# Side-chain replacements in a minibinder for an Lrp/AsnC regulator

The binder covered an exposed β-strand and the neighboring helices and loops of an Lrp/AsnC family transcriptional regulator from Pseudomonadota. All structures and binding effects here were computed and would need experimental confirmation.

Target: MREKWDRADRRLAKLLSREGREGVSDLAARLGLSPPTVRSRLKTLVEANLLKIVGVLNVAERPELIAAIIGIHANGHGRLDEVAQRMAELPFVTSVSIVTGRYDLIAEVLFEGDMQDLYRVTSTLLPGLAEPGVIQGSETFVVMKSHNKWVSLPKGVWDEDAGGAQTASGSSESRSQRKPAGGSRSADTIKGAKR

Starting binder, 92 residues: GPSFDESLDQLRAFFPGNEEIQALIDRLRASGFQAKGNYPFAVEGDDVFMSFRDSPSDTSNSPEARDIFFDLGDAVLREYRRRERARRRARR

The binder's second strand paired with target Ser138 to Val142, while its third helix lay across Met115, Tyr119 and Met144. Replaced residues always belong to the binder. Each mutant was made from, and compared with, the baseline, the best design so far.

## Mutant 1

Phe52 to Leu, Arg81 to Met and Arg88 to Leu were combined. Phe52 had contacted target Leu118, Tyr119, Thr122 and Thr140, Arg81 the backbone of Pro63 and Leu65, and Arg88 Glu61. By the model's reckoning, the mutant bound far more weakly. No reliable pose emerged, leaving the cause unresolved.

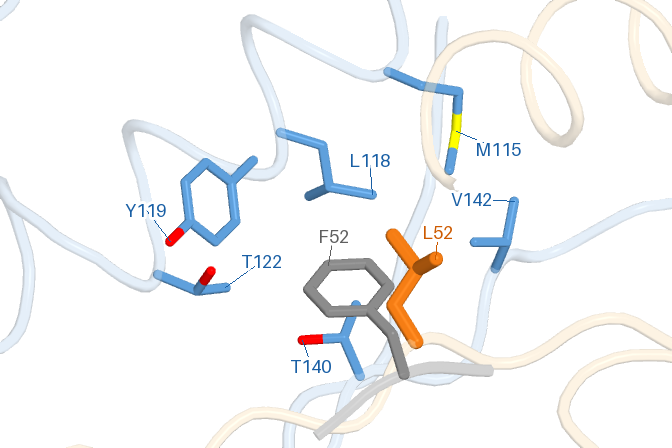
Phe52 to Leu, overlaid on the earlier pose near target Leu118 and Tyr119, with the old side chain gray, the new orange and target residues blue. These views use one predicted model apiece and draw its polar contacts as dashes; the discussion ignores those that don't recur across predictions.

## Mutant 2

Arg53 to Leu and Leu77 to Gln altered a salt bridge to target Glu139 and a contact with Ile66 and Met144. The pair weakened the predicted association. Leu53 could not pair charges, and polar Gln77 traded target Ile66 for Met115. Either loss may have mattered.

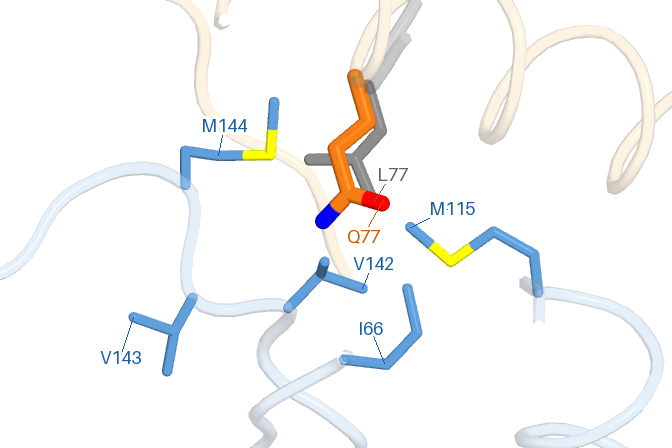
Leu77 to Gln near target Ile66, Met115 and Met144.

## Mutant 3

Arg53 to Glu, Asp54 to Lys and Glu84 to Asp involved the partners of target Glu139, Ser123 and Ser138, and Lys145, respectively. The computed effect was unfavorable. Lys54 and Asp84 preserved their main contacts, but Glu53 brought like charge beside target Glu139, suggesting repulsion.

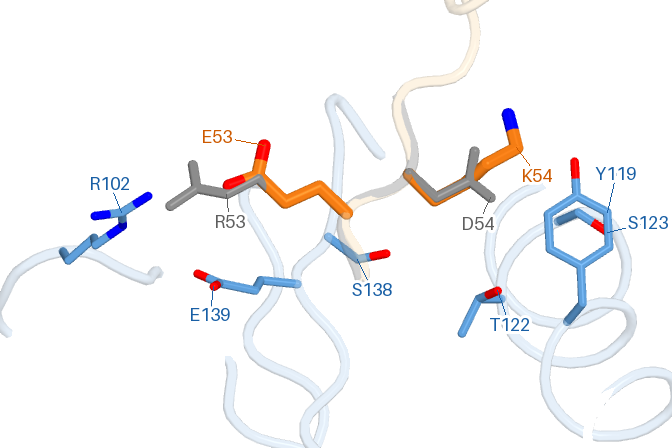
Asp54 to Lys and Arg53 to Glu near target Ser123, Ser138 and Glu139.

## Mutant 4

Phe52 to Trp accompanied Asp74 to Asn. Phe52 had sat among target Leu118, Tyr119, Thr122 and Thr140, and Asp74 against Asp114 and Met115. The replacements stabilized the modelled complex and entered the baseline. Trp52 reached target Val142 and hydrogen-bonded to Thr122, while Asn74 bonded to Gln116 and the Met115 backbone. Fuller packing and less negative charge beside target Asp114 may both have helped.

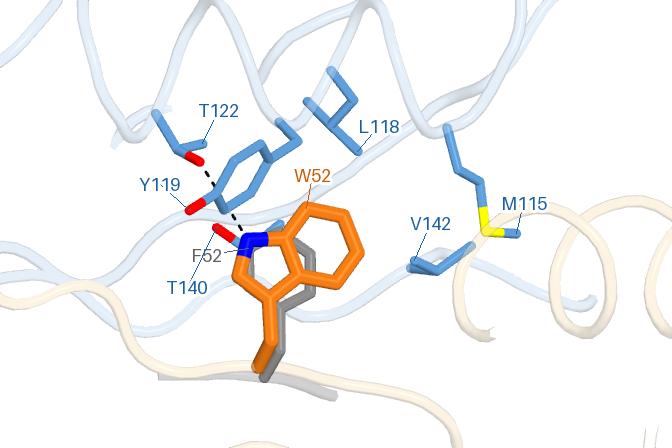
Phe52 to Trp among target Leu118, Tyr119, Thr122 and Val142.

## Mutant 5

Leu77 to Ala and Tyr80 to Asn shortened two residues touching target Met144, with Leu77 also touching Ile66 and Met115. This seemed to hurt predicted binding. Both new residues only grazed the target, probably leaving the hydrophobic patch poorly covered.

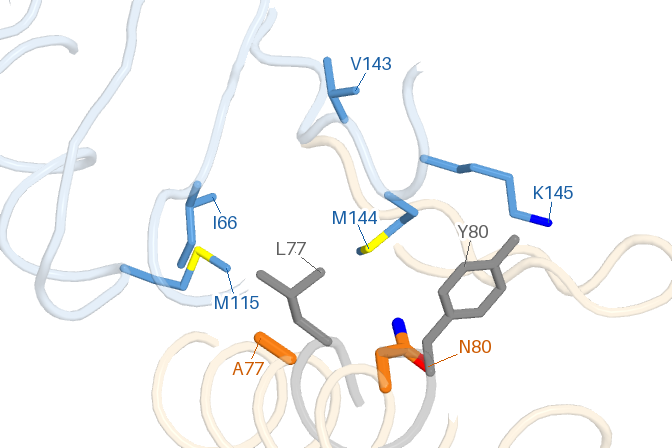
Leu77 to Ala and Tyr80 to Asn near target Ile66 and Met144.

## Mutant 6

Ser51 to Leu, Phe70 to Leu and Asn74 to Ile came together. Ser51 had touched target Phe141, Phe70 had covered Met115, Gln116 and Tyr119, and Asn74 had bonded to Met115 and Gln116. The binder was predicted to be far less potent, and could not be placed reliably. Isoleucine cannot supply asparagine's side-chain hydrogen bonds, which is one possible explanation.

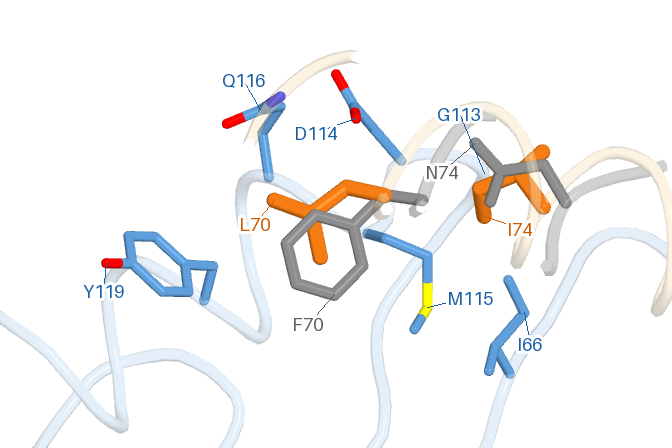
Asn74 to Ile and Phe70 to Leu near target Met115, Gln116 and Tyr119.

## Mutant 7

Asp54 to Gly was paired with Leu77 to Lys. Asp54 had contacted target Thr122, Ser123 and Ser138, and Leu77 Ile66, Met115 and Met144. The model rated this a weaker binder. Gly54 kept only its backbone bond to target Ser138, and Lys77 left Ile66. Lost packing and a charge amid hydrophobic residues were plausible costs.

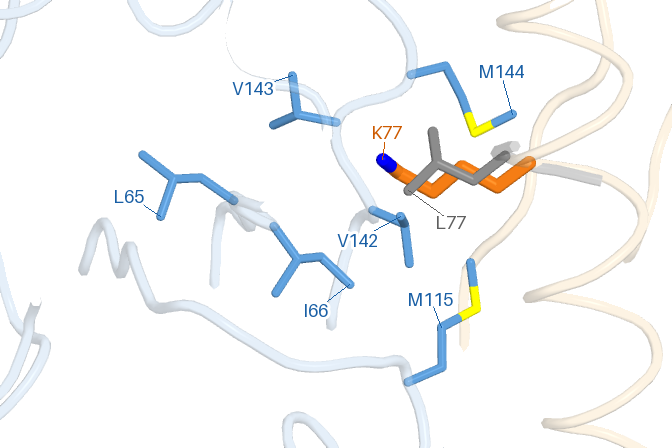
Leu77 to Lys near target Ile66, Val142 and Met144.

## Mutant 8

Phe70 to Leu and Leu77 to Tyr changed the helix's contacts with target Met115, Gln116 and Tyr119, and with Ile66, Met115 and Met144, respectively. They strengthened the predicted association and joined the baseline. Leu70 kept the same partners. Tyr77 added target Val142 and hydrogen-bonded to the Pro63 and Leu65 backbone, apparently suiting a greasy site with a polar rim. Phe70 to Leu alone was thus unlikely to explain mutant 6.

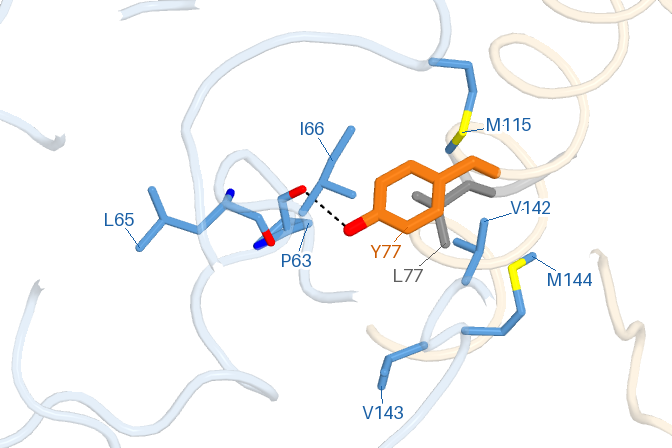
Leu77 to Tyr near target Pro63, Leu65, Ile66 and Val142.

## Mutant 9

Phe49 to Ala and Glu84 to Asp affected a glancing contact with target Met144 and a salt bridge to Lys145. The computed effect was essentially neutral. Ala49 made no lasting contact and Asp84 kept the bridge, suggesting that neither original side chain was essential.

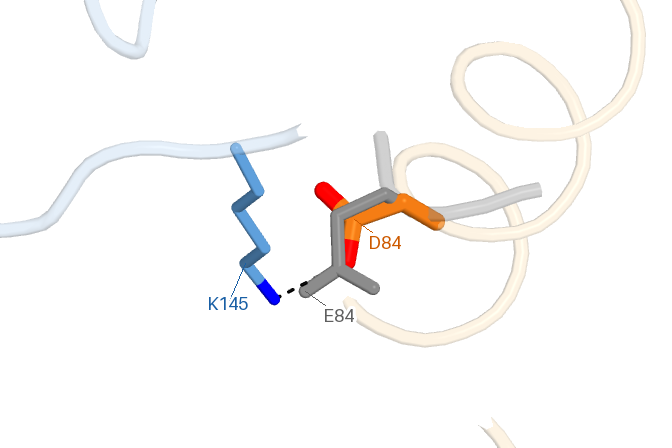
Glu84 to Asp beside target Lys145.

## Mutant 10

Pro40 to Leu, Asp54 to His and Tyr80 to Phe were combined. Pro40 had no persistent target contact, Asp54 touched target Tyr119, Thr122 and Ser138, and Tyr80 touched Met144 and Lys145. The modelled complex was stabilized, and all three were carried forward. His54 hydrogen-bonded to target Tyr119, displacing binder Arg66 from that role, and lay against Thr122 and Ser123. Phe80 retained target Met144, and Leu40 made no steady contact. The polar ring at 54 may have suited its hydroxyl-bearing neighbors, though its contribution was not isolated.

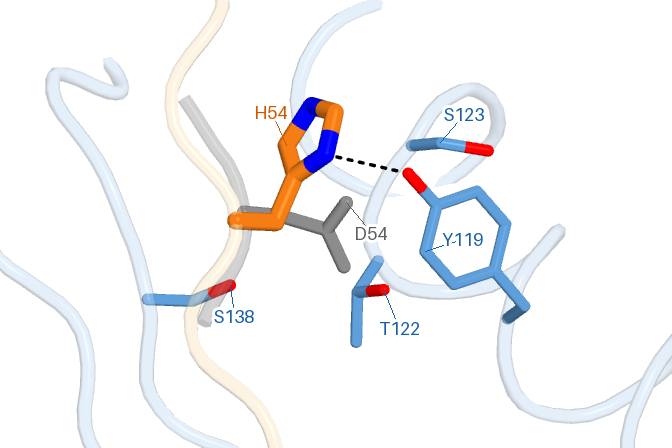
Asp54 to His near target Tyr119, Thr122 and Ser123.

## Mutant 11

Tyr39 to Phe and Arg66 to Lys altered residues that respectively brushed and rested on target Tyr119. The pair appeared neutral for predicted binding. Both contacts persisted, consistent with the conservative chemistry.

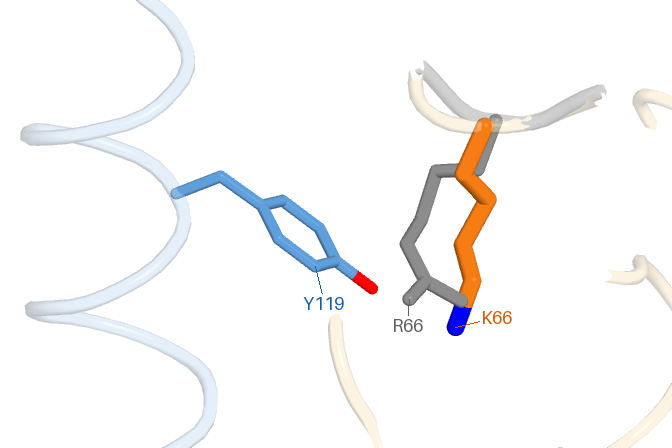
Arg66 to Lys beside target Tyr119.

## Mutant 12

Tyr39 to Gln accompanied Leu70 to Pro. Tyr39 had skimmed target Tyr119, while Leu70 covered Met115, Gln116 and Tyr119. Predicted potency fell sharply. Binder residues 39, 66 and 70 all lost target Tyr119, and Asn74 lost its bond to Gln116. Proline probably distorted the helix as well as removing bulk.

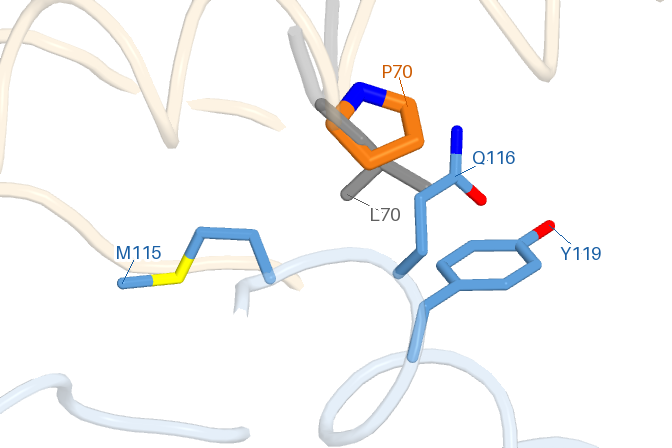
Leu70 to Pro near target Met115, Gln116 and Tyr119.

## Mutant 13

Phe49 to Leu and Pro56 to Val changed faint contacts with target Met144 and with Ile135 and Gln136, respectively. In the model, the mutant bound more weakly. Both contacts stayed faint and did not explain the decline.

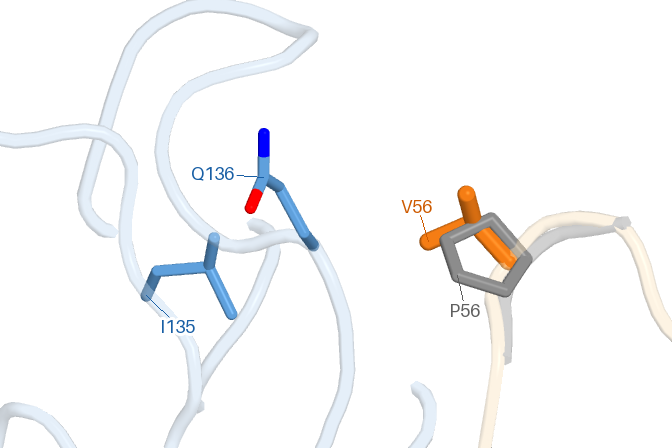
Pro56 to Val near target Ile135 and Gln136.

## Mutant 14

Met50 to Arg was combined with Tyr77 to Phe. Met50 had touched target Met115 and paired with the Val142 backbone, while Tyr77 bonded to Pro63 and Leu65. The predicted association weakened greatly. Arg50 lost the backbone pairing, and Phe77 kept its packing but lost its hydrogen bonds, which binder Arg81 took over. A charge at the hydrophobic strand junction was the likelier problem, although the missing hydroxyl may have contributed.

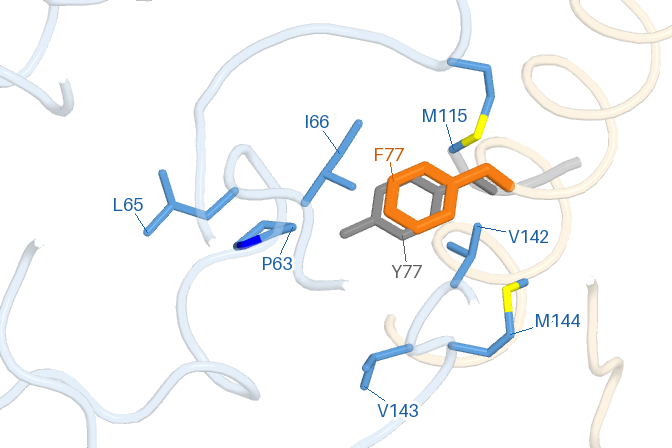
Tyr77 to Phe near target Pro63, Leu65 and Ile66.

## Mutant 15

Ser51 to Leu and Glu84 to Trp enlarged the residues against target Phe141 and Lys145. The computed effect was unfavorable. Both partners were retained, so the contacts gave no clear reason, although Trp84 removed an acid near the lysine.

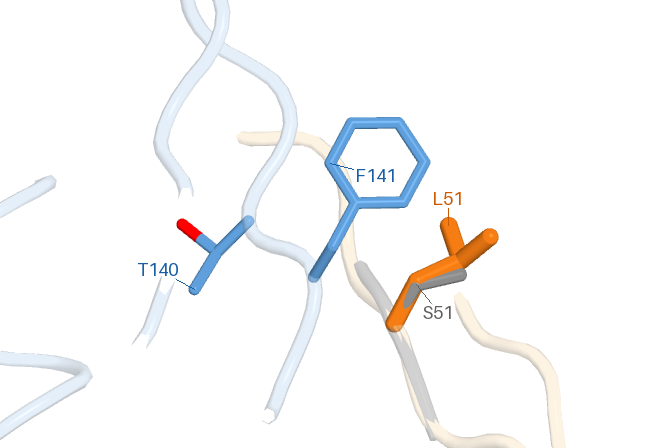
Ser51 to Leu near target Thr140 and Phe141, with the old binder overlaid on the new pose.

## Mutant 16

Tyr39 to Phe was paired with Leu70 to Ala. Tyr39 had lightly touched target Tyr119, and Leu70 had spanned Met115, Gln116 and Tyr119. The modelled complex was destabilized. Neither new residue held target Tyr119. Because Phe39 was tolerated in mutant 11, the short Ala70 was the probable cause.

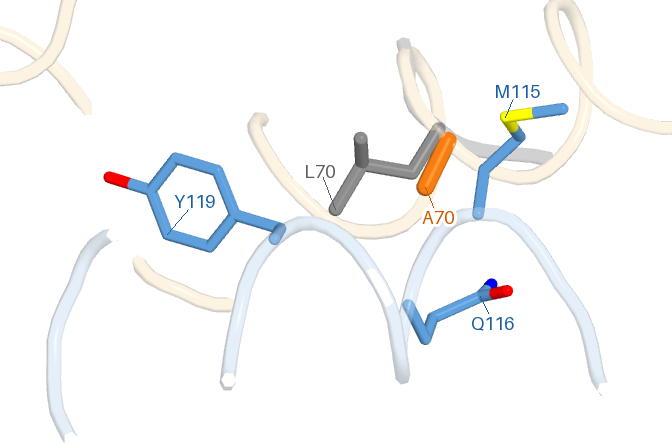
Leu70 to Ala near target Met115, Gln116 and Tyr119.

## Mutant 17

Phe80 to Tyr, Arg88 to Ser and Arg92 to Met came together. Phe80 had touched target Met144, Arg88 had formed a salt bridge with Glu61, and Arg92 had grazed Glu61. Predicted binding seemed unchanged, and the baseline stood. Tyr80 added target Lys145, while Ser88 and Met92 let go of Glu61, suggesting that this bridge was dispensable or its loss offset.

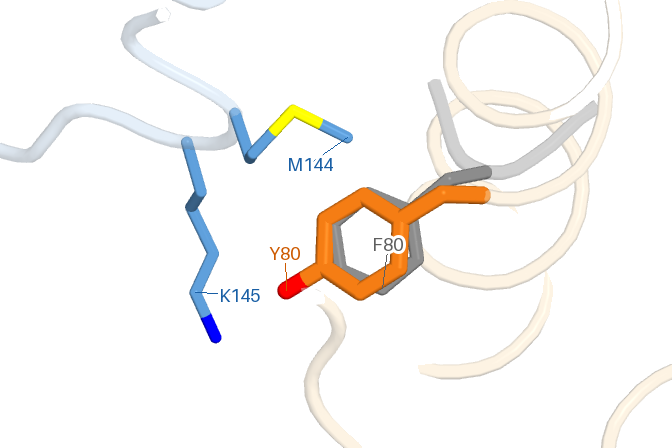
Phe80 to Tyr beside target Met144 and Lys145.

## Final design and target preferences

Mutant 10 was the best design, with a confidently modelled interface and far better predicted binding than the start. It carried Leu40, Trp52, His54, Leu70, Asn74, Tyr77 and Phe80.

Final binder: GPSFDESLDQLRAFFPGNEEIQALIDRLRASGFQAKGNYLFAVEGDDVFMSWRHSPSDTSNSPEARDIFLDLGNAVYREFRRRERARRRARR

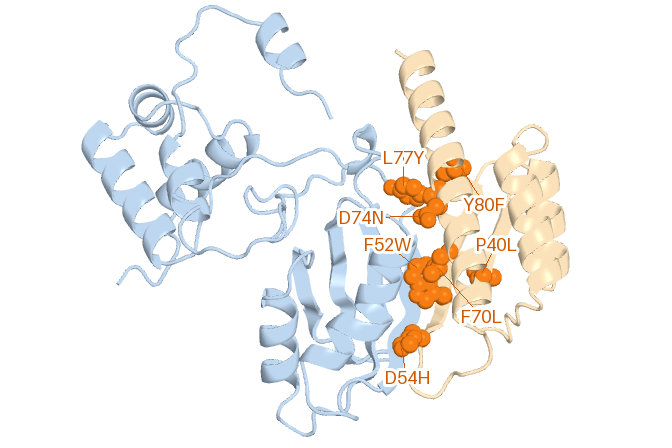
The final complex, with the target pale blue, the binder pale orange and side chains differing from the start as orange spheres.

Although replacements were tested only in groups, the predictions favored a binder strand paired with target Ser138, Thr140 and Val142. It carried hydrophobic Met50, a large aromatic at 52 against target Leu118 and Tyr119, Arg53 opposite Glu139, and a polar ring at 54.

On the binder helix, they favored a sizeable hydrophobic residue at 70 over target Tyr119 and a neutral amide at 74 bonding to Met115 and Gln116. Tyrosine at 77 linked the hydrophobic patch to the target's Pro63 and Leu65 backbone, and either aromatic tried at 80 covered Met144. Binder positions 66, 84 and 88 tolerated some change.

The predictions argued against charge at 50 or 77, an acid at 53, proline at 70, and small residues at 70, 77 or 80.